# Side-chain replacements in an antibody Fv against KhpA

The target was KhpA, an RNA-binding protein from Chloroflexota. Its site comprised a helical surface, adjoining loops and the edge of a β-sheet.

Target sequence: MEELIRYLAESLVEQPDRVRVYTKETRHETIIKLRVAQQDVGRVVGRNGRVANAMRALLEVAARNHRKPVLLEID

Starting Fv: VH: QVQLVQSGAEVKKPGASVKVSCKASGYTFTDYKANWVRQAPGQGLEWMGDIFLPFNYKQYDKKFQGRVTMTRDTSISTAYMELSRLRSDDTAVYYCARDDVEETTATGMDVWGQGTTVTVSS VL: DIQMTQSPSFLSASVGDRVTITCRASQGIDNTLAWYQQKPEKAPKRLIYAADNLDSGVPSRFSGSGSGTEFTLTISSLQPEDFATYYCQQLQDPPYTFGQGTKLEIK

This is the structural model for those sequences.
């Protein structure tokens, strides 16, 4: 799941070496946190969130058998 | 029926903080972003910022950067706006309003909360 | 930031009149403009999105036009319930700024 989000983000940004993806586990959720260079935030969010929403949809498919709900957050 | 219901009116002193809640019902909360818009007495509408509810991404007007925090709790379909270090010119009605993130182009706010009056006075 | 300038700021008109309100953007915004109606002590209500698309339930006497930097809201035959303040908003780039408003009053 982290590797999926990392792969997608690195393909979308101009500074792939600044892409950071990490997992935060809570009692109720698994949260995949994506951080990119500030100048690349627009590329991973997209106009009106269309890129981020597409990544969220792919993550939902990849995580369909995961024990807890899996969320994507963009810092 | 689609609606946004905001928390009640607040009276604050200068230097305090206020947190306004906005509870959504009748629609899928995470298909939208929440906007916060304020209106000082007798004045026009002022956009403060938004939060993309599905992925927790926030955009603030630079005028409020450092004083405003927008958050959400998807488990109770509620958005929040907190404004700190209040001063008298923050006296206004604060509105939450939804905008559809499934559209490729922002189309504006089709549903508004009833507004929350915040009065800042000594 | 993109500035939105409405004209006129204040308009007095009679029932049955044709009314035109103009909104000008400080830079091109394509068709990313919405129009809102606000009555006293009420939340705004969206009338028009994407410059010329009428929201469901909005009377057909309301219409929008324009693109780029110049936009108009037209009320073809003013009704008593149309006396309100009208705002445009650009949705091209944040901050998503509003015009200063046009207060429409009965003559």

All structures and binding outcomes described here were predicted by computation, and none was measured experimentally. Antibody residues are marked VH or VL and numbered sequentially along each chain.

In the starting model, CDR-H2 supplied most of the packing. VH F52 lay against target N48 and G49, VH F55 against target A52, N53 and I74, and VH Y57 against target V41 and V45. CDR-H3 formed hydrogen bonds with target N48 and N53, while VH R72 in the framework made a salt bridge with target E73. Each variant was built from and compared with the best design so far, called the parent.

## 1. VH T104E and A106I

Together, the CDR-H3 replacements VH T104E and A106I were expected to enhance affinity. The threonine had only grazed target R47 and N48, and the alanine had scarcely reached N48. The longer glutamate packed against target R50 and formed a salt bridge with it, while isoleucine supplied a larger surface against target N48. Either could have accounted for the gain, and both were carried forward.

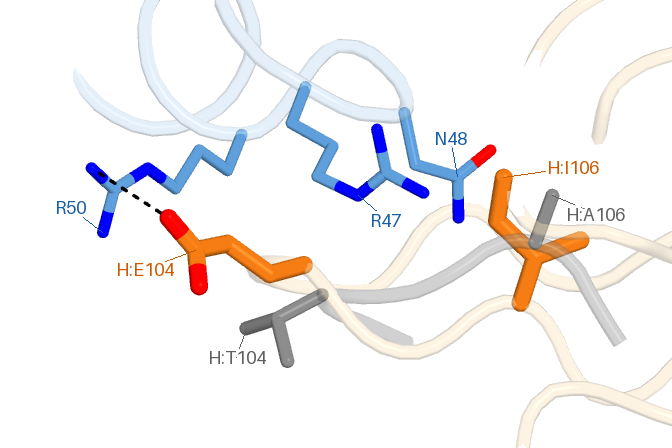
VH T104E and A106I are shown with old side chains in gray, new ones in orange, and target R47, N48 and R50 in blue. Throughout, dashed lines are the polar contacts of just the one model drawn; a bond that most other predictions lack is treated as absent in the text.

## 2. VH Y57V

With VH Y57V in CDR-H2, predicted binding was reduced. Tyrosine had covered target V41 and V45, but the variant could not be placed reliably on the target. A smaller hydrophobic surface may have been costly in this particular parent, which was retained.

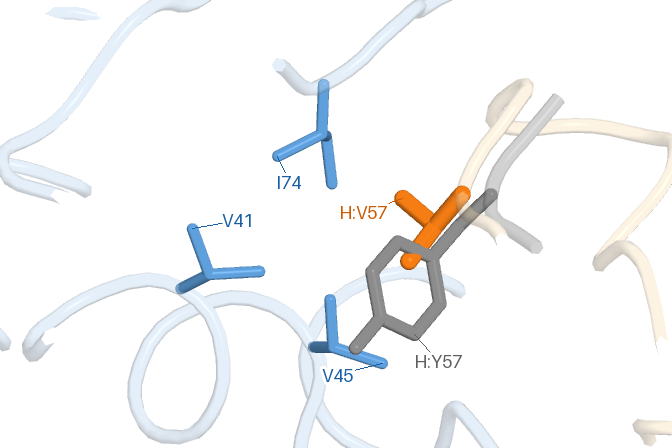
VH Y57V is shown with target V41, V45 and I74.

## 3. VH N56T

The neighboring replacement, VH N56T, was expected to reduce affinity greatly. Asparagine had rested against target E73 on the strand, and the variant gave no dependable binding geometry. Threonine branches close to the backbone and may have disturbed the shape of CDR-H2. Asparagine was kept.

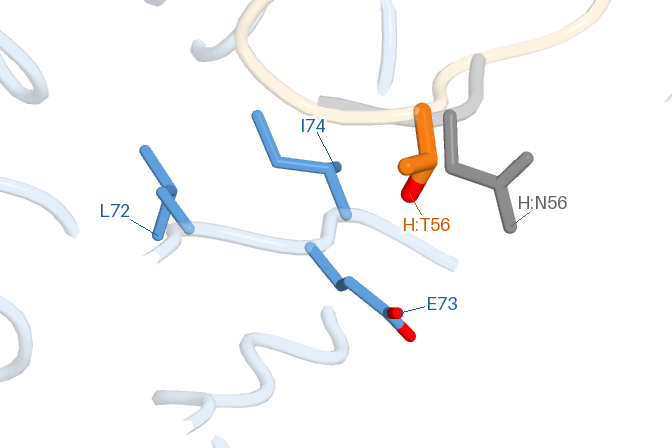
VH N56T is shown with target L72, E73 and I74.

## 4. VH P54S and Y57P

Combining VH P54S and Y57P in CDR-H2 sharply reduced predicted binding. The original proline had packed against target R56, and the tyrosine against target V41 and V45. The new complex was too uncertain to interpret. Because proline restricts the backbone, removing one and introducing another could have reshaped the loop, although the effects were not separated. Neither replacement was kept.

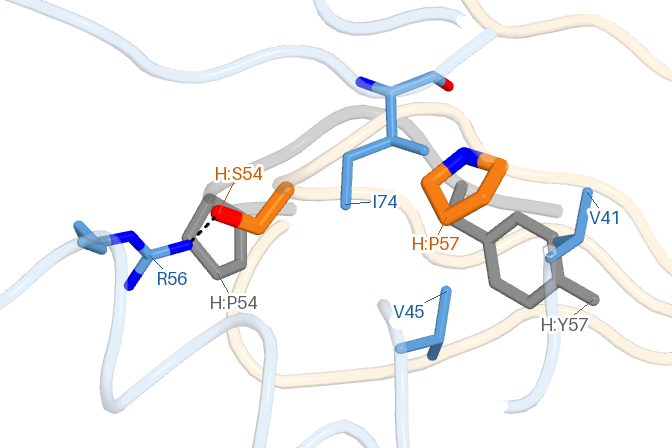
VH P54S and Y57P are shown with target V41, V45, R56 and I74.

## 5. VH K33R

Predicted binding was greatly reduced by VH K33R in CDR-H1. Lysine had donated a hydrogen bond to target N48, and no reliable arrangement emerged with arginine. The positive charge was preserved, suggesting that the broader guanidinium group fitted poorly. The parent stayed as it was.

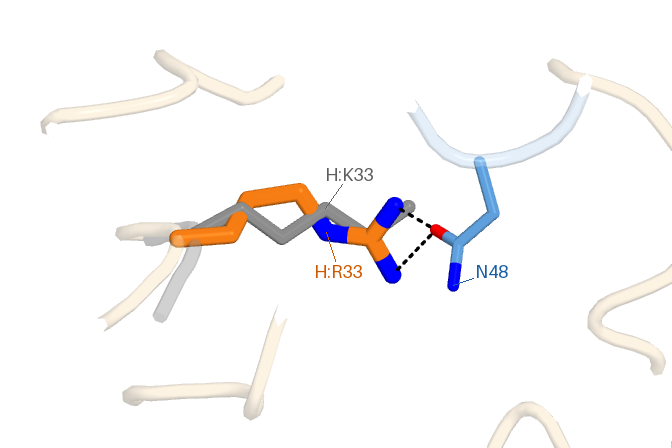
VH K33R is shown with target N48.

## 6. VH E102D

VH E102D in CDR-H3 improved predicted binding. In this parent, glutamate made only glancing contact with target N48 and R50. Aspartate, shorter by a methylene group, packed against target R50 and N53, forming a salt bridge with the former and a hydrogen bond with the latter. Its backbone also bonded to that of target N48. The shorter side chain probably let the loop settle closer, and it entered the parent.

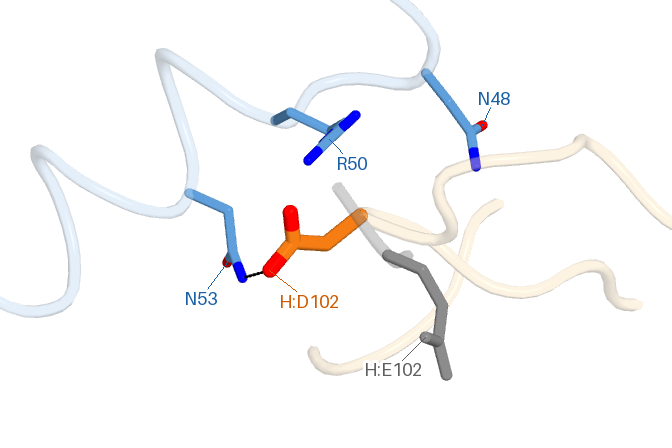
VH E102D is shown with target N48, R50 and N53.

## 7. VH I106W

The CDR-H3 replacement VH I106W was expected to reduce affinity. Tryptophan reached target R47 as well as N48, which isoleucine had already contacted. However, VH E103 lost its backbone hydrogen bond to target N48, and VH F55 shifted from target G49 toward N53 and R56. The bulky indole may have displaced its neighbors at a cost greater than the added packing was worth. Isoleucine remained.

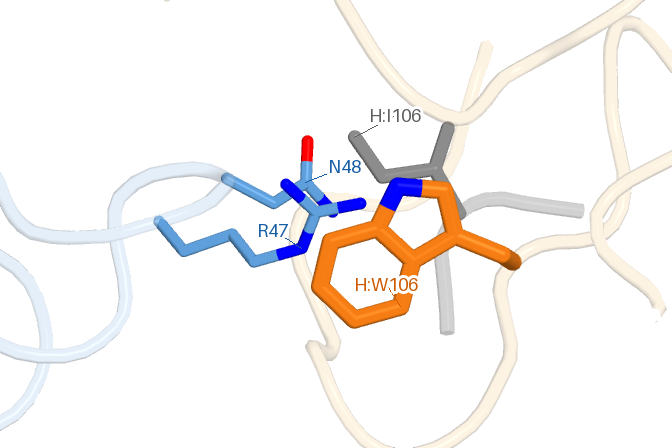
VH I106W is shown with target R47 and N48.

## 8. VH F55V

VH F55V in CDR-H2 caused a large reduction in predicted binding. Phenylalanine had spanned target G49, A52 and I74, with a hydrogen bond joining its backbone to that of I74. The variant's position on the target was uncertain, but valine was probably too short to bridge helix and strand. The parent was retained.

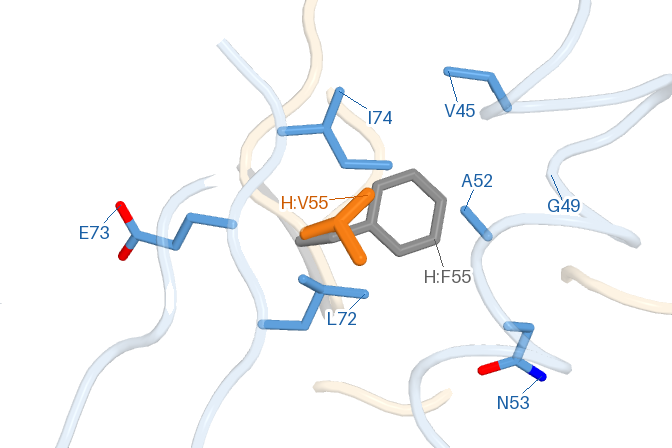
VH F55V is shown with target V45, G49, A52, N53, L72, E73 and I74.

## 9. VH D100L

With VH D100L in CDR-H3, predicted binding was improved. Aspartate and leucine both made a backbone hydrogen bond to target N48, so the contacts did not explain the difference. Leucine was carried forward.

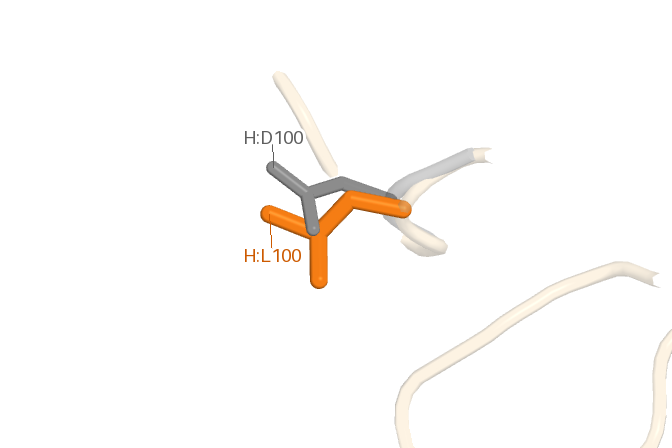
VH D100L is shown with no target residue near enough to be drawn.

## 10. VH Y57V

When VH Y57V was introduced into the updated parent, predicted binding was essentially unchanged. Valine kept the contact with target V45 and exchanged V41 for I74. VH F55 moved from target G49 toward N53 and R56, and framework residue VH T74 gained packing against target L71. These contacts may have offset the loss of the ring. The contrast with variant 2 indicated that the effect depended on the surrounding sequence. The parent kept tyrosine.

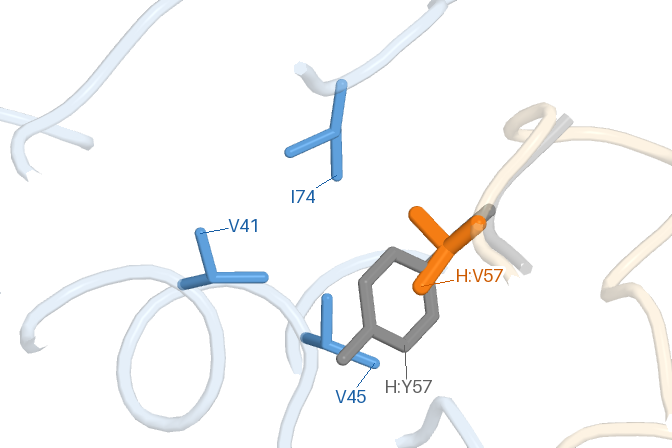
VH Y57V is shown beside target V41, V45 and I74.

## 11. VH D102I and VL Q92H

VH D102I in CDR-H3, paired with VL Q92H in CDR-L3, was expected to reduce affinity severely. Isoleucine merely brushed target N53 and R56, losing aspartate's salt bridge to R50 and hydrogen bonds to N48 and N53. Histidine preserved glutamine's backbone hydrogen bond to target R47, and VH F55 gained packing against target N53 and I74. A branched hydrophobic residue among polar partners made VH D102I the likelier cause, though it was not tested alone. Both were discarded.

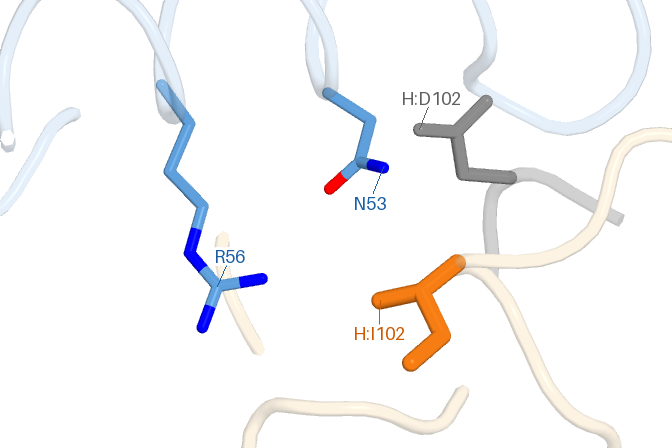
VH D102I is shown with target N53 and R56, with the parent superimposed on the variant's pose.

## 12. VH F55Q and L100Y

Predicted binding was much reduced by VH F55Q in CDR-H2 together with VH L100Y in CDR-H3. Their backbone hydrogen bonds, to target I74 and N48 respectively, survived. Glutamine lay against target A52 and I74, whereas phenylalanine had covered G49 and A52. A polar amide probably suited this nonpolar patch poorly, but the tyrosine could also have contributed. Neither was adopted.

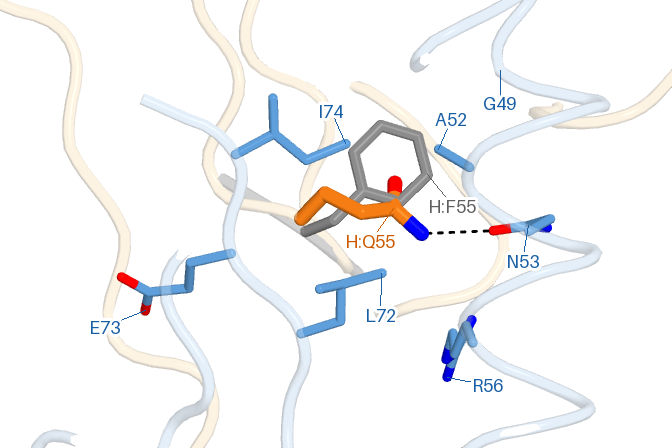
VH F55Q is shown with target G49, A52, N53, R56, L72, E73 and I74.

## 13. VH F52L

The CDR-H2 replacement VH F52L was expected to enhance affinity. Phenylalanine had packed against target N48 and G49, while leucine only skimmed these and V45. VH F55 again shifted from target G49 toward N53 and R56, but that shift had also occurred without benefit in variants 7 and 10. Relief of crowding was plausible, although the contacts gave no clear explanation. This variant became the parent.

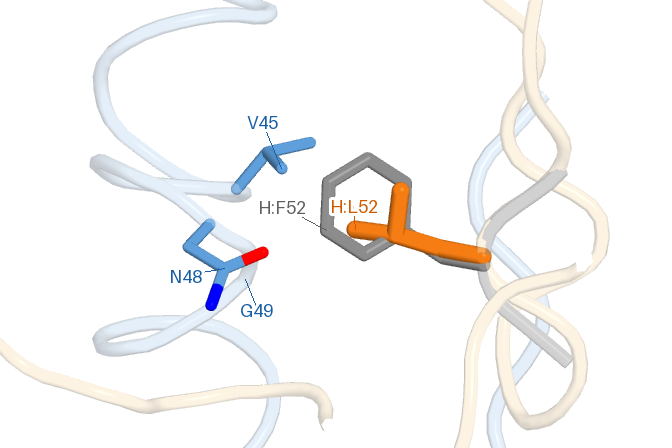
VH F52L is shown with target V45, N48 and G49.

## 14. VH I106D and VL Q92M

The combination of VH I106D in CDR-H3 and VL Q92M in CDR-L3 reduced predicted binding. Aspartate traded isoleucine's packing against target N48 for a salt bridge with target R47, and VH E103 gained a backbone hydrogen bond to target R50. Methionine maintained the backbone bond to target R47. The new polar contacts may not have repaid the lost packing and the cost of desolvating a charge, though an effect of methionine could not be excluded. The parent was kept.

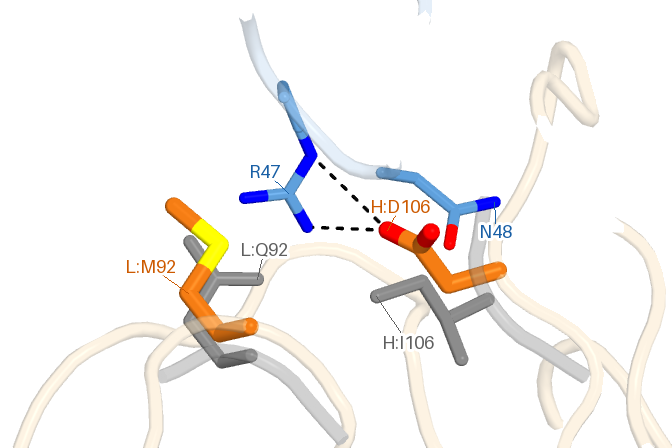
VH I106D and VL Q92M are shown with target R47 and N48.

## 15. VH Y57V and D102G

With VH Y57V in CDR-H2 and VH D102G in CDR-H3, predicted binding was improved. Valine again contacted target V45 and I74 in place of V41 and V45. Glycine gave up aspartate's interactions with target R50 and N53 but kept the hydrogen bond to the backbone of N48. This suggested that close backbone approach mattered more than charge at VH position 102, consistent with the poorer results for glutamate and isoleucine. Neither replacement was isolated in this parent, and both were carried forward.

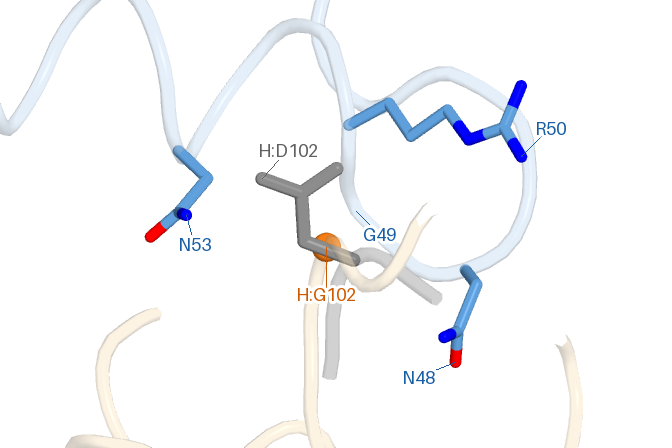
VH D102G is shown with target N48, G49, R50 and N53.

## The resulting design and the preferences of the site

Variant 15 was the best design overall, with predicted binding greatly improved over the start. It differed from the starting Fv by VH F52L, Y57V, D100L, E102G, T104E and A106I.

Final Fv: VH: QVQLVQSGAEVKKPGASVKVSCKASGYTFTDYKANWVRQAPGQGLEWMGDILLPFNVKQYDKKFQGRVTMTRDTSISTAYMELSRLRSDDTAVYYCARDLVGEETITGMDVWGQGTTVTVSS VL: DIQMTQSPSFLSASVGDRVTITCRASQGIDNTLAWYQQKPEKAPKRLIYAADNLDSGVPSRFSGSGSGTEFTLTISSLQPEDFATYYCQQLQDPPYTFGQGTKLEIK

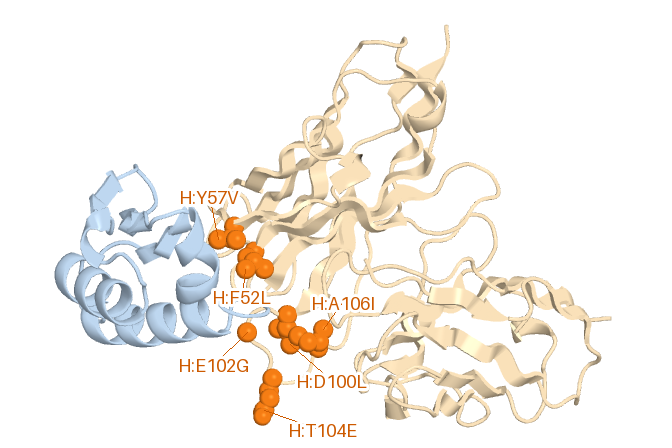
The final complex is shown with the target in pale blue, the Fv in pale orange and side chains that differ from the start as orange spheres.

Across the helix and strand, the predictions favored an aromatic residue at VH position 55. In the final model, this phenylalanine packed against target A52, N53, R56 and L72 and bonded to the backbone of I74. Beside it, VH P54 and N56 contacted target R56 and E73, which also formed salt bridges with VH D31 and R72, respectively. Leucine was preferred to phenylalanine at VH position 52, while the small hydrophobic valine suited position 57 only after other replacements.

At the target loop bearing R47 and N48, the predictions favored backbone hydrogen bonds, supplied by VH L100 and G102 and by VL L91 and Q92. The preferred VH side chains were lysine at 33, leucine at 100, a small residue at 102 and a medium-sized aliphatic one at 106. VH E104 arrived in a favorable pair, but its salt bridge was not among the final contacts.

The predictions disfavored valine at VH position 55, threonine at 56, arginine at 33 and tryptophan at 106. Less directly, paired replacements argued against moving the CDR-H2 proline, a polar residue at VH position 55, a branched hydrophobic one at 102 and an acidic one at 106. Overall, they appeared to favor side chains that let the backbones meet over those that simply added contacts.